# Side-chain swaps in a nanobody directed at Chitinophaga immunity protein 50

The target was immunity protein 50 of a polymorphic toxin system from Chitinophaga.

Target sequence: MSKEIIDKINSITKGLHFFEFSVLSYKKGILEIAGSKDMIYYRNIKIIFRDVYAIIGTLEWKIIPDELCVDVIPYEDAKDLTSGYWFYSDLSVFKFNCDDTLPTYIIAKTIELEEQLLAQYELE

Starting nanobody (VHH), numbered sequentially along the chain: DVQLVESGGGLVQAGGSLRVSCAASGRTFSTHAMGWFRQAPGKEREFVAAITALYGLTYYADSVKGRFTISRDSAKNTVYLQMNSLKPEDTAVYYCAAMSSRLVSLLPRLDAYDYWGQGTQVTVSS

In silico complex, binder last:
Amino acid sequence: MSKEIIDKINSITKGLHFFEFSVLSYKKGILEIAGSKDMIYYRNIKIIFRDVYAIIGTLEWKIIPDELCVDVIPYEDAKDLTSGYWFYSDLSVFKFNCDDTLPTYIIAKTIELEEQLLAQYELE
Amino acid sequence: DVQLVESGGGLVQAGGSLRVSCAASGRTFSTHAMGWFRQAPGKEREFVAAITALYGLTYYADSVKGRFTISRDSAKNTVYLQMNSLKPEDTAVYYCAAMSSRLVSLLPRLDAYDYWGQGTQVTVSS
Repeated sequence: MSKEIIDKINSITKGLHFFEFSVLSYKKGILEIAGSKDMIYYRNIKIIFRDVYAIIGTLEWKIIPDELCVDVIPYEDAKDLTSGYWFYSDLSVFKFNCDDTLPTYIIAKTIELEEQLLAQYELE
Repeated sequence: DVQLVESGGGLVQAGGSLRVSCAASGRTFSTHAMGWFRQAPGKEREFVAAITALYGLTYYADSVKGRFTISRDSAKNTVYLQMNSLKPEDTAVYYCAAMSSRLVSLLPRLDAYDYWGQGTQVTVSS
């Protein structure tokens, strides 16, 4: 399931010169992230992580053109990010490739995708 | 409310092709994900294919990947299922369905769909 969701997110951003992500909220282990071609006017997708253990990086970032925007990385590649509790869990490490900053990592159990195309004035 | 009407079912020889259609009446289905399900005699209804409302992301059951193509024509409020390389085991009643949720993970789930058509029979002879 996670790989299929990641592939669909990457298909949305493929070929774009600009796409931006921003953390919307974190409550009770649920992290919501907006993604948009133009965050001033739109919210195009929402990515939902559940059972979130950690967020390592920034609260906003942009894609790197012509690279995958997100992938799941194996524990061996992520073990230097944290040394702890998640060793014994069903968590995954989701890596966002970020333009002009270090990658943002989210350690969580699941990733979901929700389509949105709402003008920012309609989000209230 | 969304009302769904399937058409295009029929009898076809194995190896042949058939296209079934689903027209919405009432509200536009530009805000709903659309799915195709099928039910063979004596079997449970099973997921075939789905397409999302906004980006047109497509999902297929493993049994139909590479043979079936889902598409939509938003101008006609119609979703299509192009079925190629048909096999006798594809014989079933094909149902069109719509769901209001935009969560992509729900696309293959029968219980996520709020609206259903009456179905169209597809029969593949050997």

All structures and outcomes below are computed predictions, and none was measured experimentally.

(1) The first candidate carried A53Y+L54F in CDR2. Both original residues made backbone hydrogen bonds to target E115, and L54 lay against target E115 and L117. The predicted affinity roughly equalled that of the starting nanobody, which remained the working design. F54 kept the leucine's contacts, whereas Y53 lost its hydrogen bond. New CDR3 contacts with target E112 and Q116 may have offset that loss.

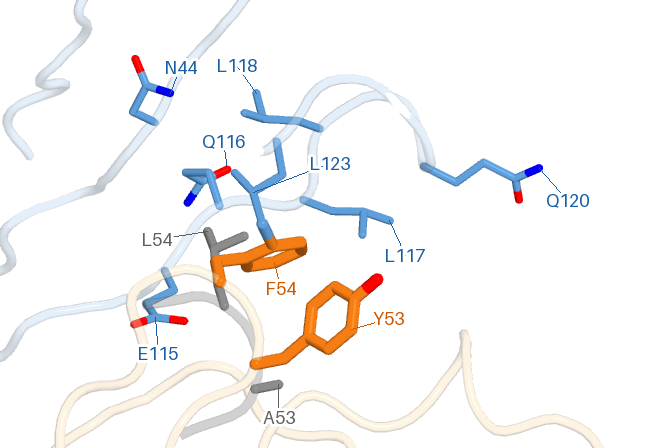
A53Y+L54F near target E115, Q116 and L117, with old side chains gray, new ones orange and target residues blue. The close-ups each come from a single predicted structure, whose polar contacts are dashed; the text follows the consensus of the predictions, so the two can differ.

(2) L54Y+R102S+L103Y altered L54 and two CDR3 residues: R102, paired backbone to backbone with target E115, and L103, resting on target E114. With these swaps, binding was expected to be far poorer. No reliable pose emerged, although serine could plausibly have lost the packing that the long arginine supplied against target E115.

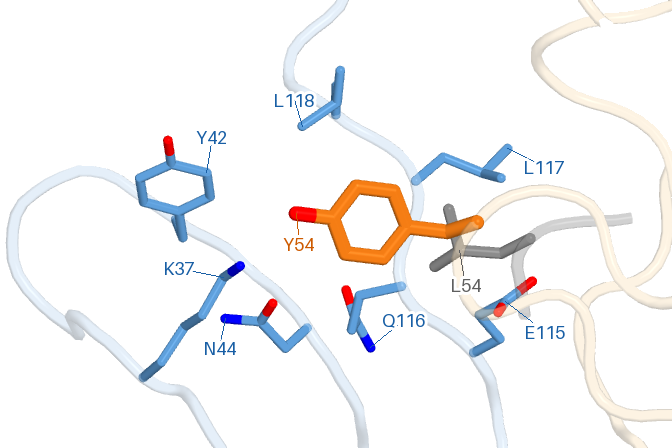
L54Y near target N44, E115 and L117.

(3) T52N+T58G+S105M changed the threonines hydrogen-bonded to target E115 and K8, respectively, and a serine grazing target I5 and E112. Had the binder taken on these swaps, the predicted result would have been a large loss of binding. The complex was too uncertain to show which was responsible.

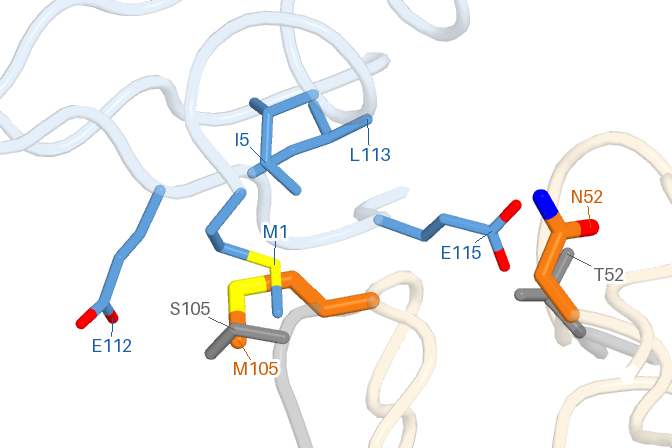
T52N and S105M, overlaid on the earlier pose, near target I5, E112 and E115.

(4) L57M+L103H replaced one leucine lying against target K8 and I12 and another against target E114. The computed affinity trailed that of the working design by a wide margin. New contacts could not be assigned, but flexible methionine and polar histidine may have reproduced leucine's packing poorly.

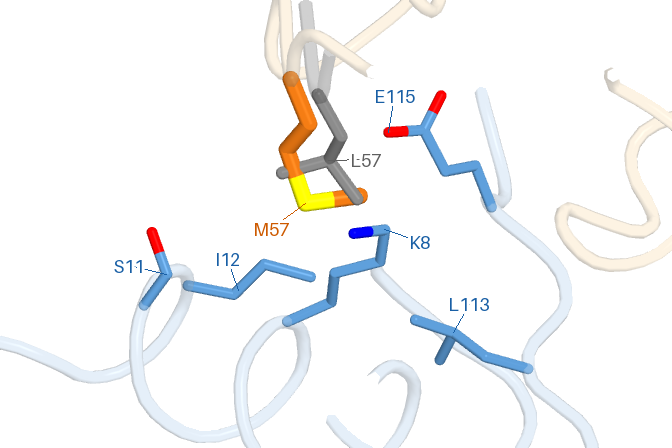
L57M near target K8, S11 and I12.

(5) L57N+Y59I+S105Y altered both side chains that leaned on target K8, plus the serine near target I5. Binding was predicted to be much poorer. No dependable pose was obtained; a polar asparagine facing the hydrophobic target I12 was one possible cause.

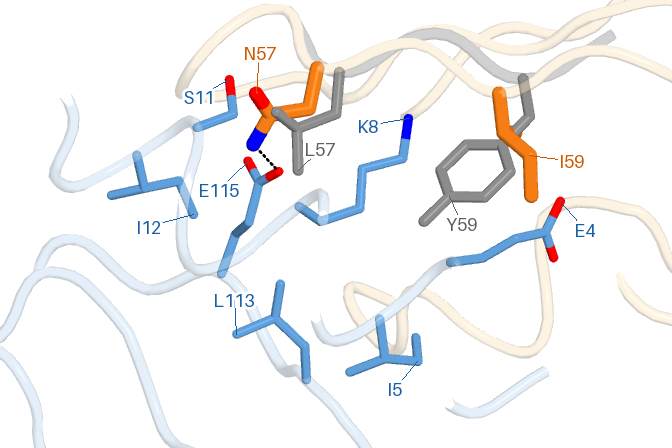
L57N and Y59I near target I5, K8 and I12.

(6) In Y55H+R102N+V104I, the original Y55 touched target I12, I45 and E115, while R102 and V104 paired with the backbones of target E115 and L113. The modelled result was a loss of binding. The binder's placement was uncertain, leaving the three effects unresolved.

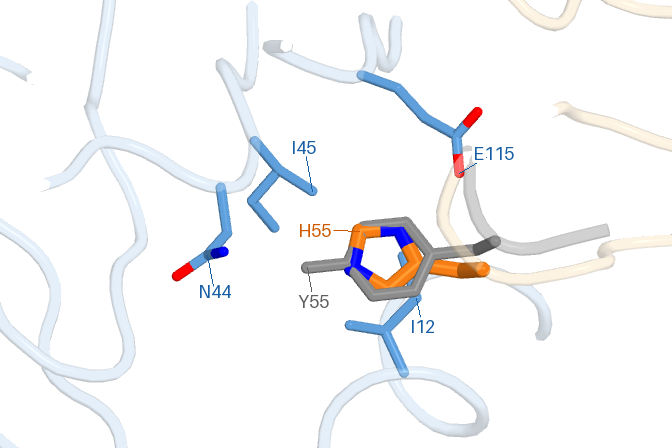
Y55H near target I12, N44, I45 and E115.

(7) L54F+G56A+Y59S changed the leucine on target E115 and L117, a glycine skimming target E115, and the tyrosine on target K8. The predicted affinity exceeded that of the working design, and all three swaps were carried forward. F54 added target Q116 to its contacts, while S59 scarcely reached target K8 and A56 had no steady partner. Y55 gained a hydrogen bond to target N44, and V104 met target K8. The larger ring may have helped, although L54F had brought no net gain alongside A53Y.

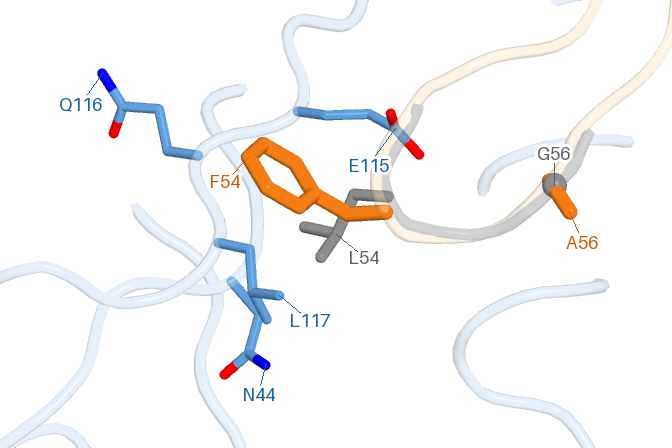
L54F and G56A near target N44, E115, Q116 and L117.

(8) L57N+S105W replaced the leucine on target K8 and I12 and the serine lightly touching target I5, E112 and L113. Binding was expected to be far poorer. Without a trustworthy pose, lost hydrophobic packing and crowding by tryptophan remained conjectures.

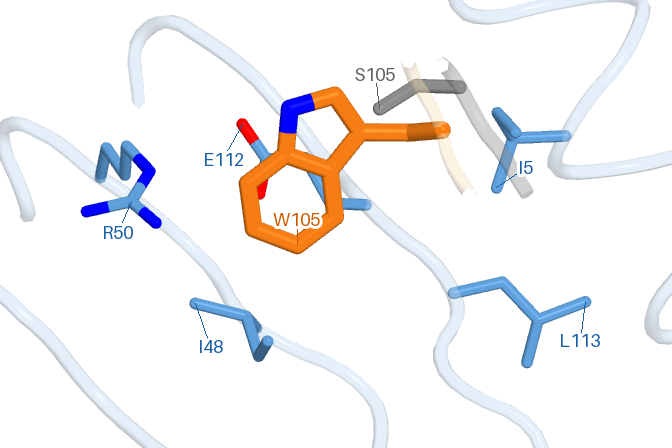
S105W, overlaid on the earlier pose, near target I5, I48 and E112.

(9) R27E+Y55Q+V104I involved a CDR1 arginine without steady contacts, the tyrosine engaging target I12, N44 and E115, and the valine on target I5, K8 and L113. Adopting them was predicted to cause a large loss of binding. The geometry was unresolved, but glutamine may have been a poor substitute for a ring beside target I12.

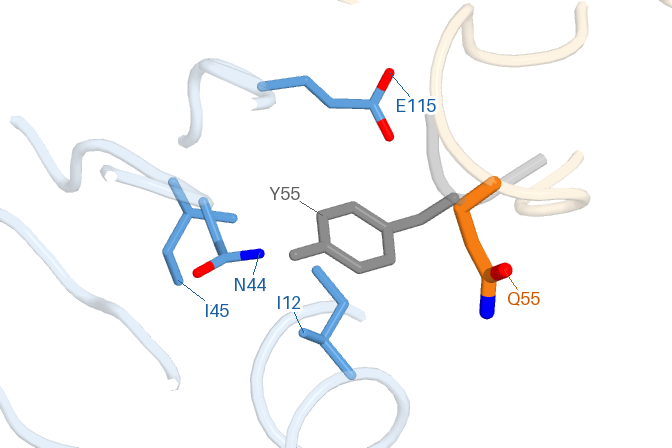
Y55Q, overlaid on the earlier pose, near target I12, N44 and E115.

(10) R27H+T31P+L103Q changed two CDR1 residues lacking steady target contacts and the leucine on target E114. The computed affinity fell far below that of the working design. No convincing pose was found. Proline might have distorted CDR1, or glutamine weakened the CDR3 packing.

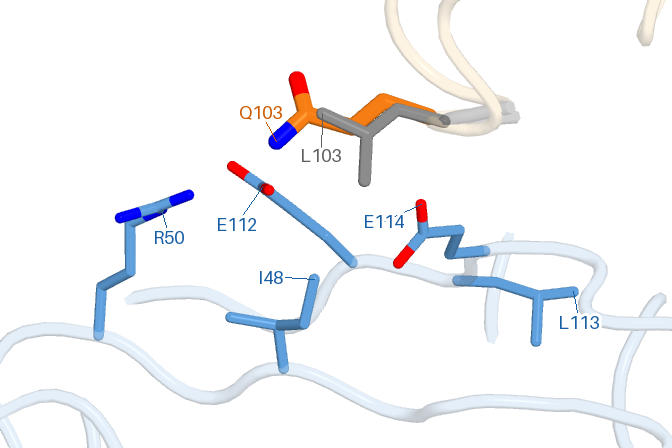
L103Q, overlaid on the earlier pose, near target I48, E112 and E114.

(11) T31V+S105N replaced a threonine with no steady partner and the serine brushing target I5, E112 and L113. Binding was expected to be better, and this candidate became the working design. N105 settled against target I5 and E112 and hydrogen-bonded to the backbone of target I111 and L113. Binder A53 lost its bond to target E115, and V104 its packing with target I5. Because V31 made no steady contact, the likelier contributor was the asparagine, whose amide can both donate and accept hydrogen bonds along a strand.

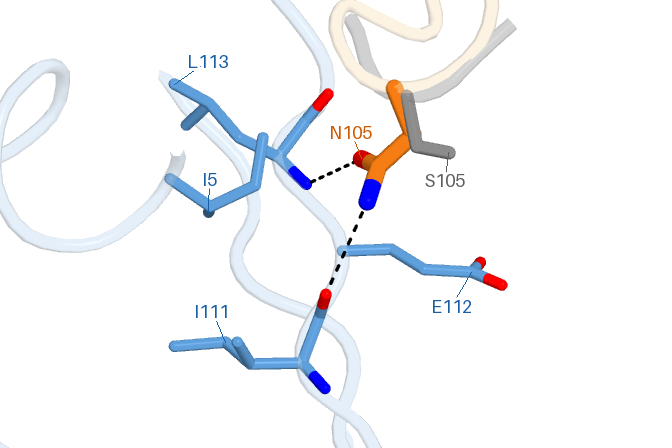
S105N near target I5, I111, E112 and L113.

(12) Y55W+T58Y+R102N altered the tyrosine at target I12, N44 and E115, the threonine whose backbone bonded to target K8, and the arginine lying along target E115 to L117. The predicted result was a large loss of binding. Contacts could not be established, so excess CDR2 bulk and lost arginine packing were both possible.

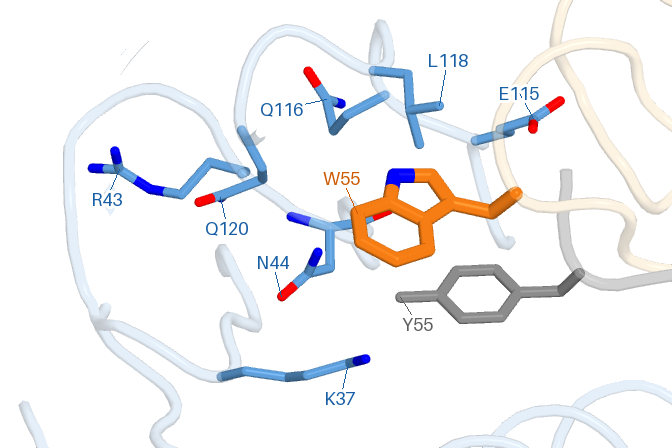
Y55W near target R43, N44 and E115.

(13) Y55F+A56G+V104I removed the hydroxyl from the tyrosine bonded to target N44, trimmed the alanine grazing target E115, and enlarged the valine on target K8 and L113. The modelled affinity trailed that of the working design. F55 touched target I12, N44, I45 and E115 but lacked the N44 hydrogen bond. G56 still grazed target E115, and I104 added packing there while keeping its backbone pairing. These contacts did not clearly explain the decline.

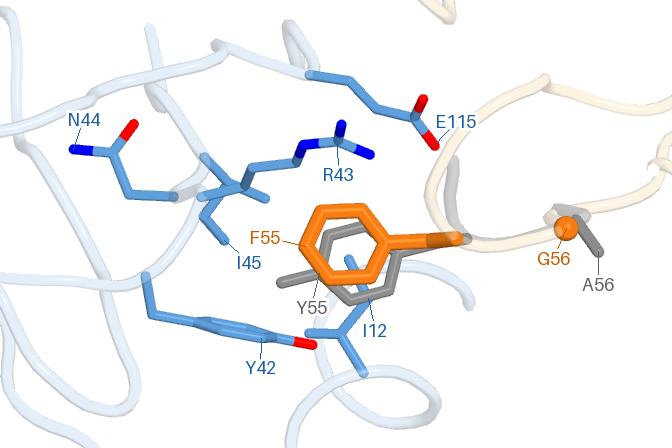
Y55F and A56G near target I12, N44, I45 and E115.

(14) Y55G+A56T deleted the ring lying on target I12 and E115 and put a branched residue in place of the neighbouring alanine. Binding was predicted to be far poorer. The pose was unreliable, but glycine presumably left that part of the target uncovered.

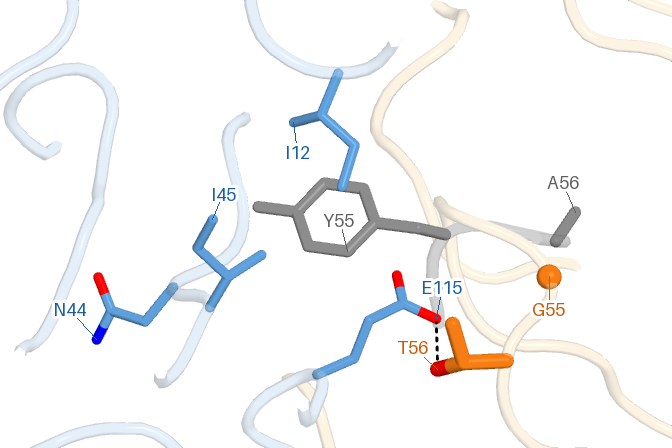
Y55G+A56T near target I12, N44, I45 and E115.

(15) Y55L+T58S+L107A changed the same tyrosine, the threonine bonded to target K8, and a CDR3 leucine just reaching that lysine. Had these swaps been adopted, a large loss of binding would have been expected. No firm pose emerged; hydrophobicity without a flat ring may have been insufficient at binder position 55.

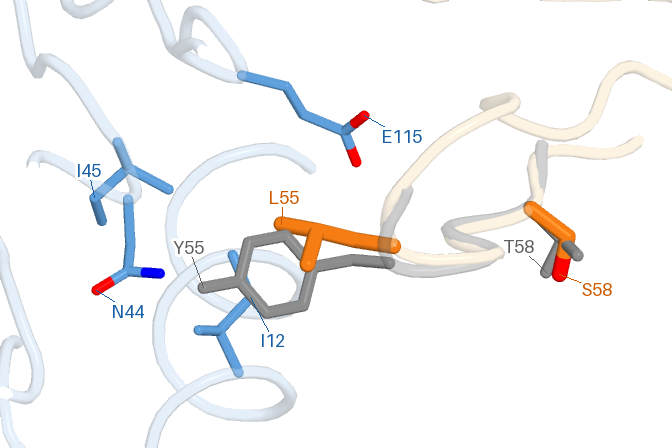
Y55L and T58S, overlaid on the earlier pose, with target I12, I45 and E115.

(16) T52L+A53I+L57Q replaced the threonine hydrogen-bonded to target E115, the alanine skimming that glutamate, and the leucine on target K8 and I12. The predicted affinity lagged far behind that of the working design. The complex was poorly defined, though exchanging a hydroxyl for hydrocarbon beside a carboxylate was plausibly costly.

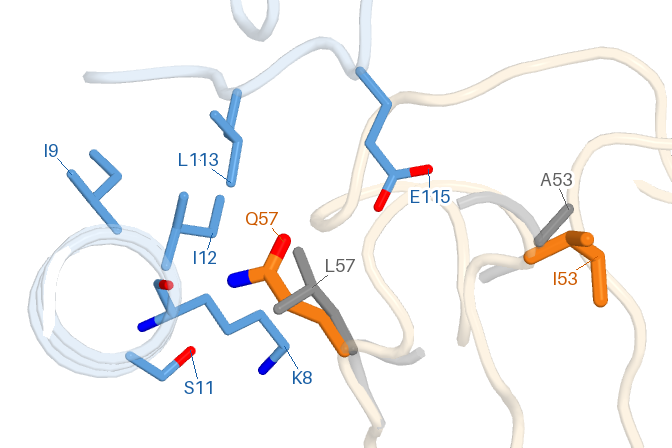
A53I and L57Q, overlaid on the earlier pose, near target K8, I12 and E115.

(17) V31T+Y55F+S101N changed two residues without steady target contacts and the tyrosine engaging target I12, N44 and E115. Binding was expected to be better, and the candidate became the working design. F55 lost the bond to target N44, kept the other contacts and added target I45, while F54 reached target R43. Phenylalanine may have suited the two target isoleucines. However, Y55F also appeared in candidate 13, so the accompanying swaps probably mattered.

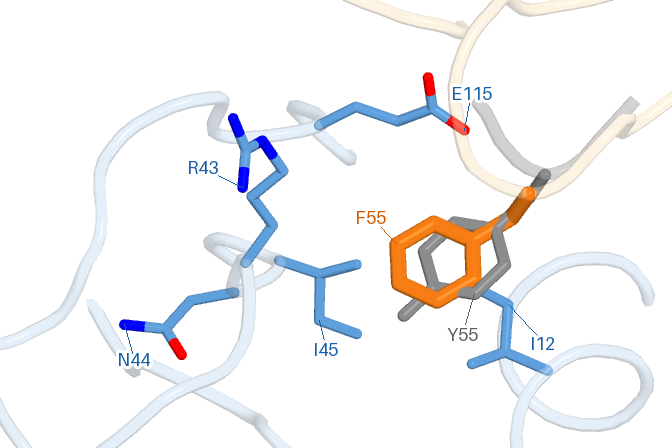
Y55F near target I12, R43, N44, I45 and E115.

(18) L57Y+V104M+N105R enlarged the leucine on target K8 and I12, the valine paired with target L113, and the asparagine bonded to target I111 and L113. The computed result was a large loss of binding. No credible pose was available, but overcrowding was a reasonable guess.

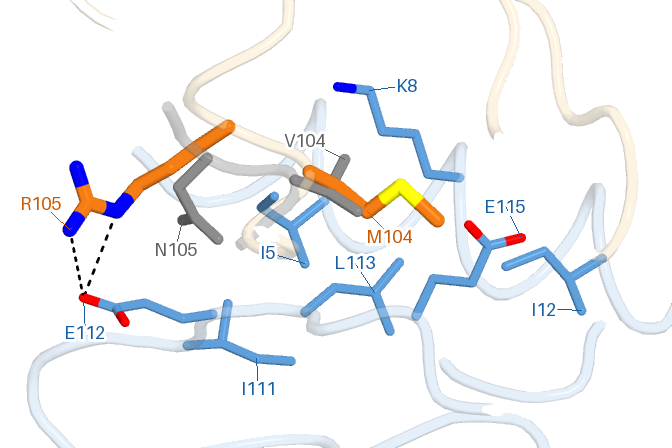
V104M and N105R near target I5, K8, I111 and L113.

Candidate 17 was the best design overall. It carried L54F+Y55F+G56A+Y59S+S101N+S105N and was predicted to bind far better than the starting nanobody, with moderate confidence in the modelled interface.

Final sequence: DVQLVESGGGLVQAGGSLRVSCAASGRTFSTHAMGWFRQAPGKEREFVAAITAFFALTSYADSVKGRFTISRDSAKNTVYLQMNSLKPEDTAVYYCAAMSNRLVNLLPRLDAYDYWGQGTQVTVSS

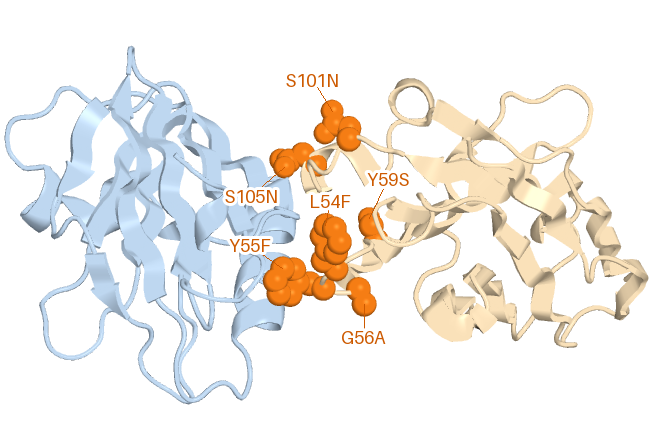
The whole final complex, with the target pale blue, the binder pale orange and side chains differing from the start as orange spheres.

Overall, the predictions favored a binder that followed the target strand from I111 to E115 with hydrogen bonds and covered the nearby helix at I5, K8 and I12. In CDR3, this meant a long arginine at 102 and a compact valine at 104, paired with the backbones of target E115 and L113. Leucine at 103 lay over target E112 and E114, and asparagine at 105 offered a short amide to the target backbone. In CDR2, the favored residues were a hydrogen-bonding threonine at 52 beside target E115, phenylalanine at 54 against target R43 and E115 to L117, phenylalanine or tyrosine at 55 beside target I12, and leucine at 57 on the helix.

The predictions disfavored candidates with other residues at binder position 55, replacements for L57, R102 or L103, larger side chains at 104, or long or bulky ones at 105. Candidates altering T52 or T58 also fared poorly. Because every candidate combined several swaps, these preferences were inferred from combinations and were not established for any single swap.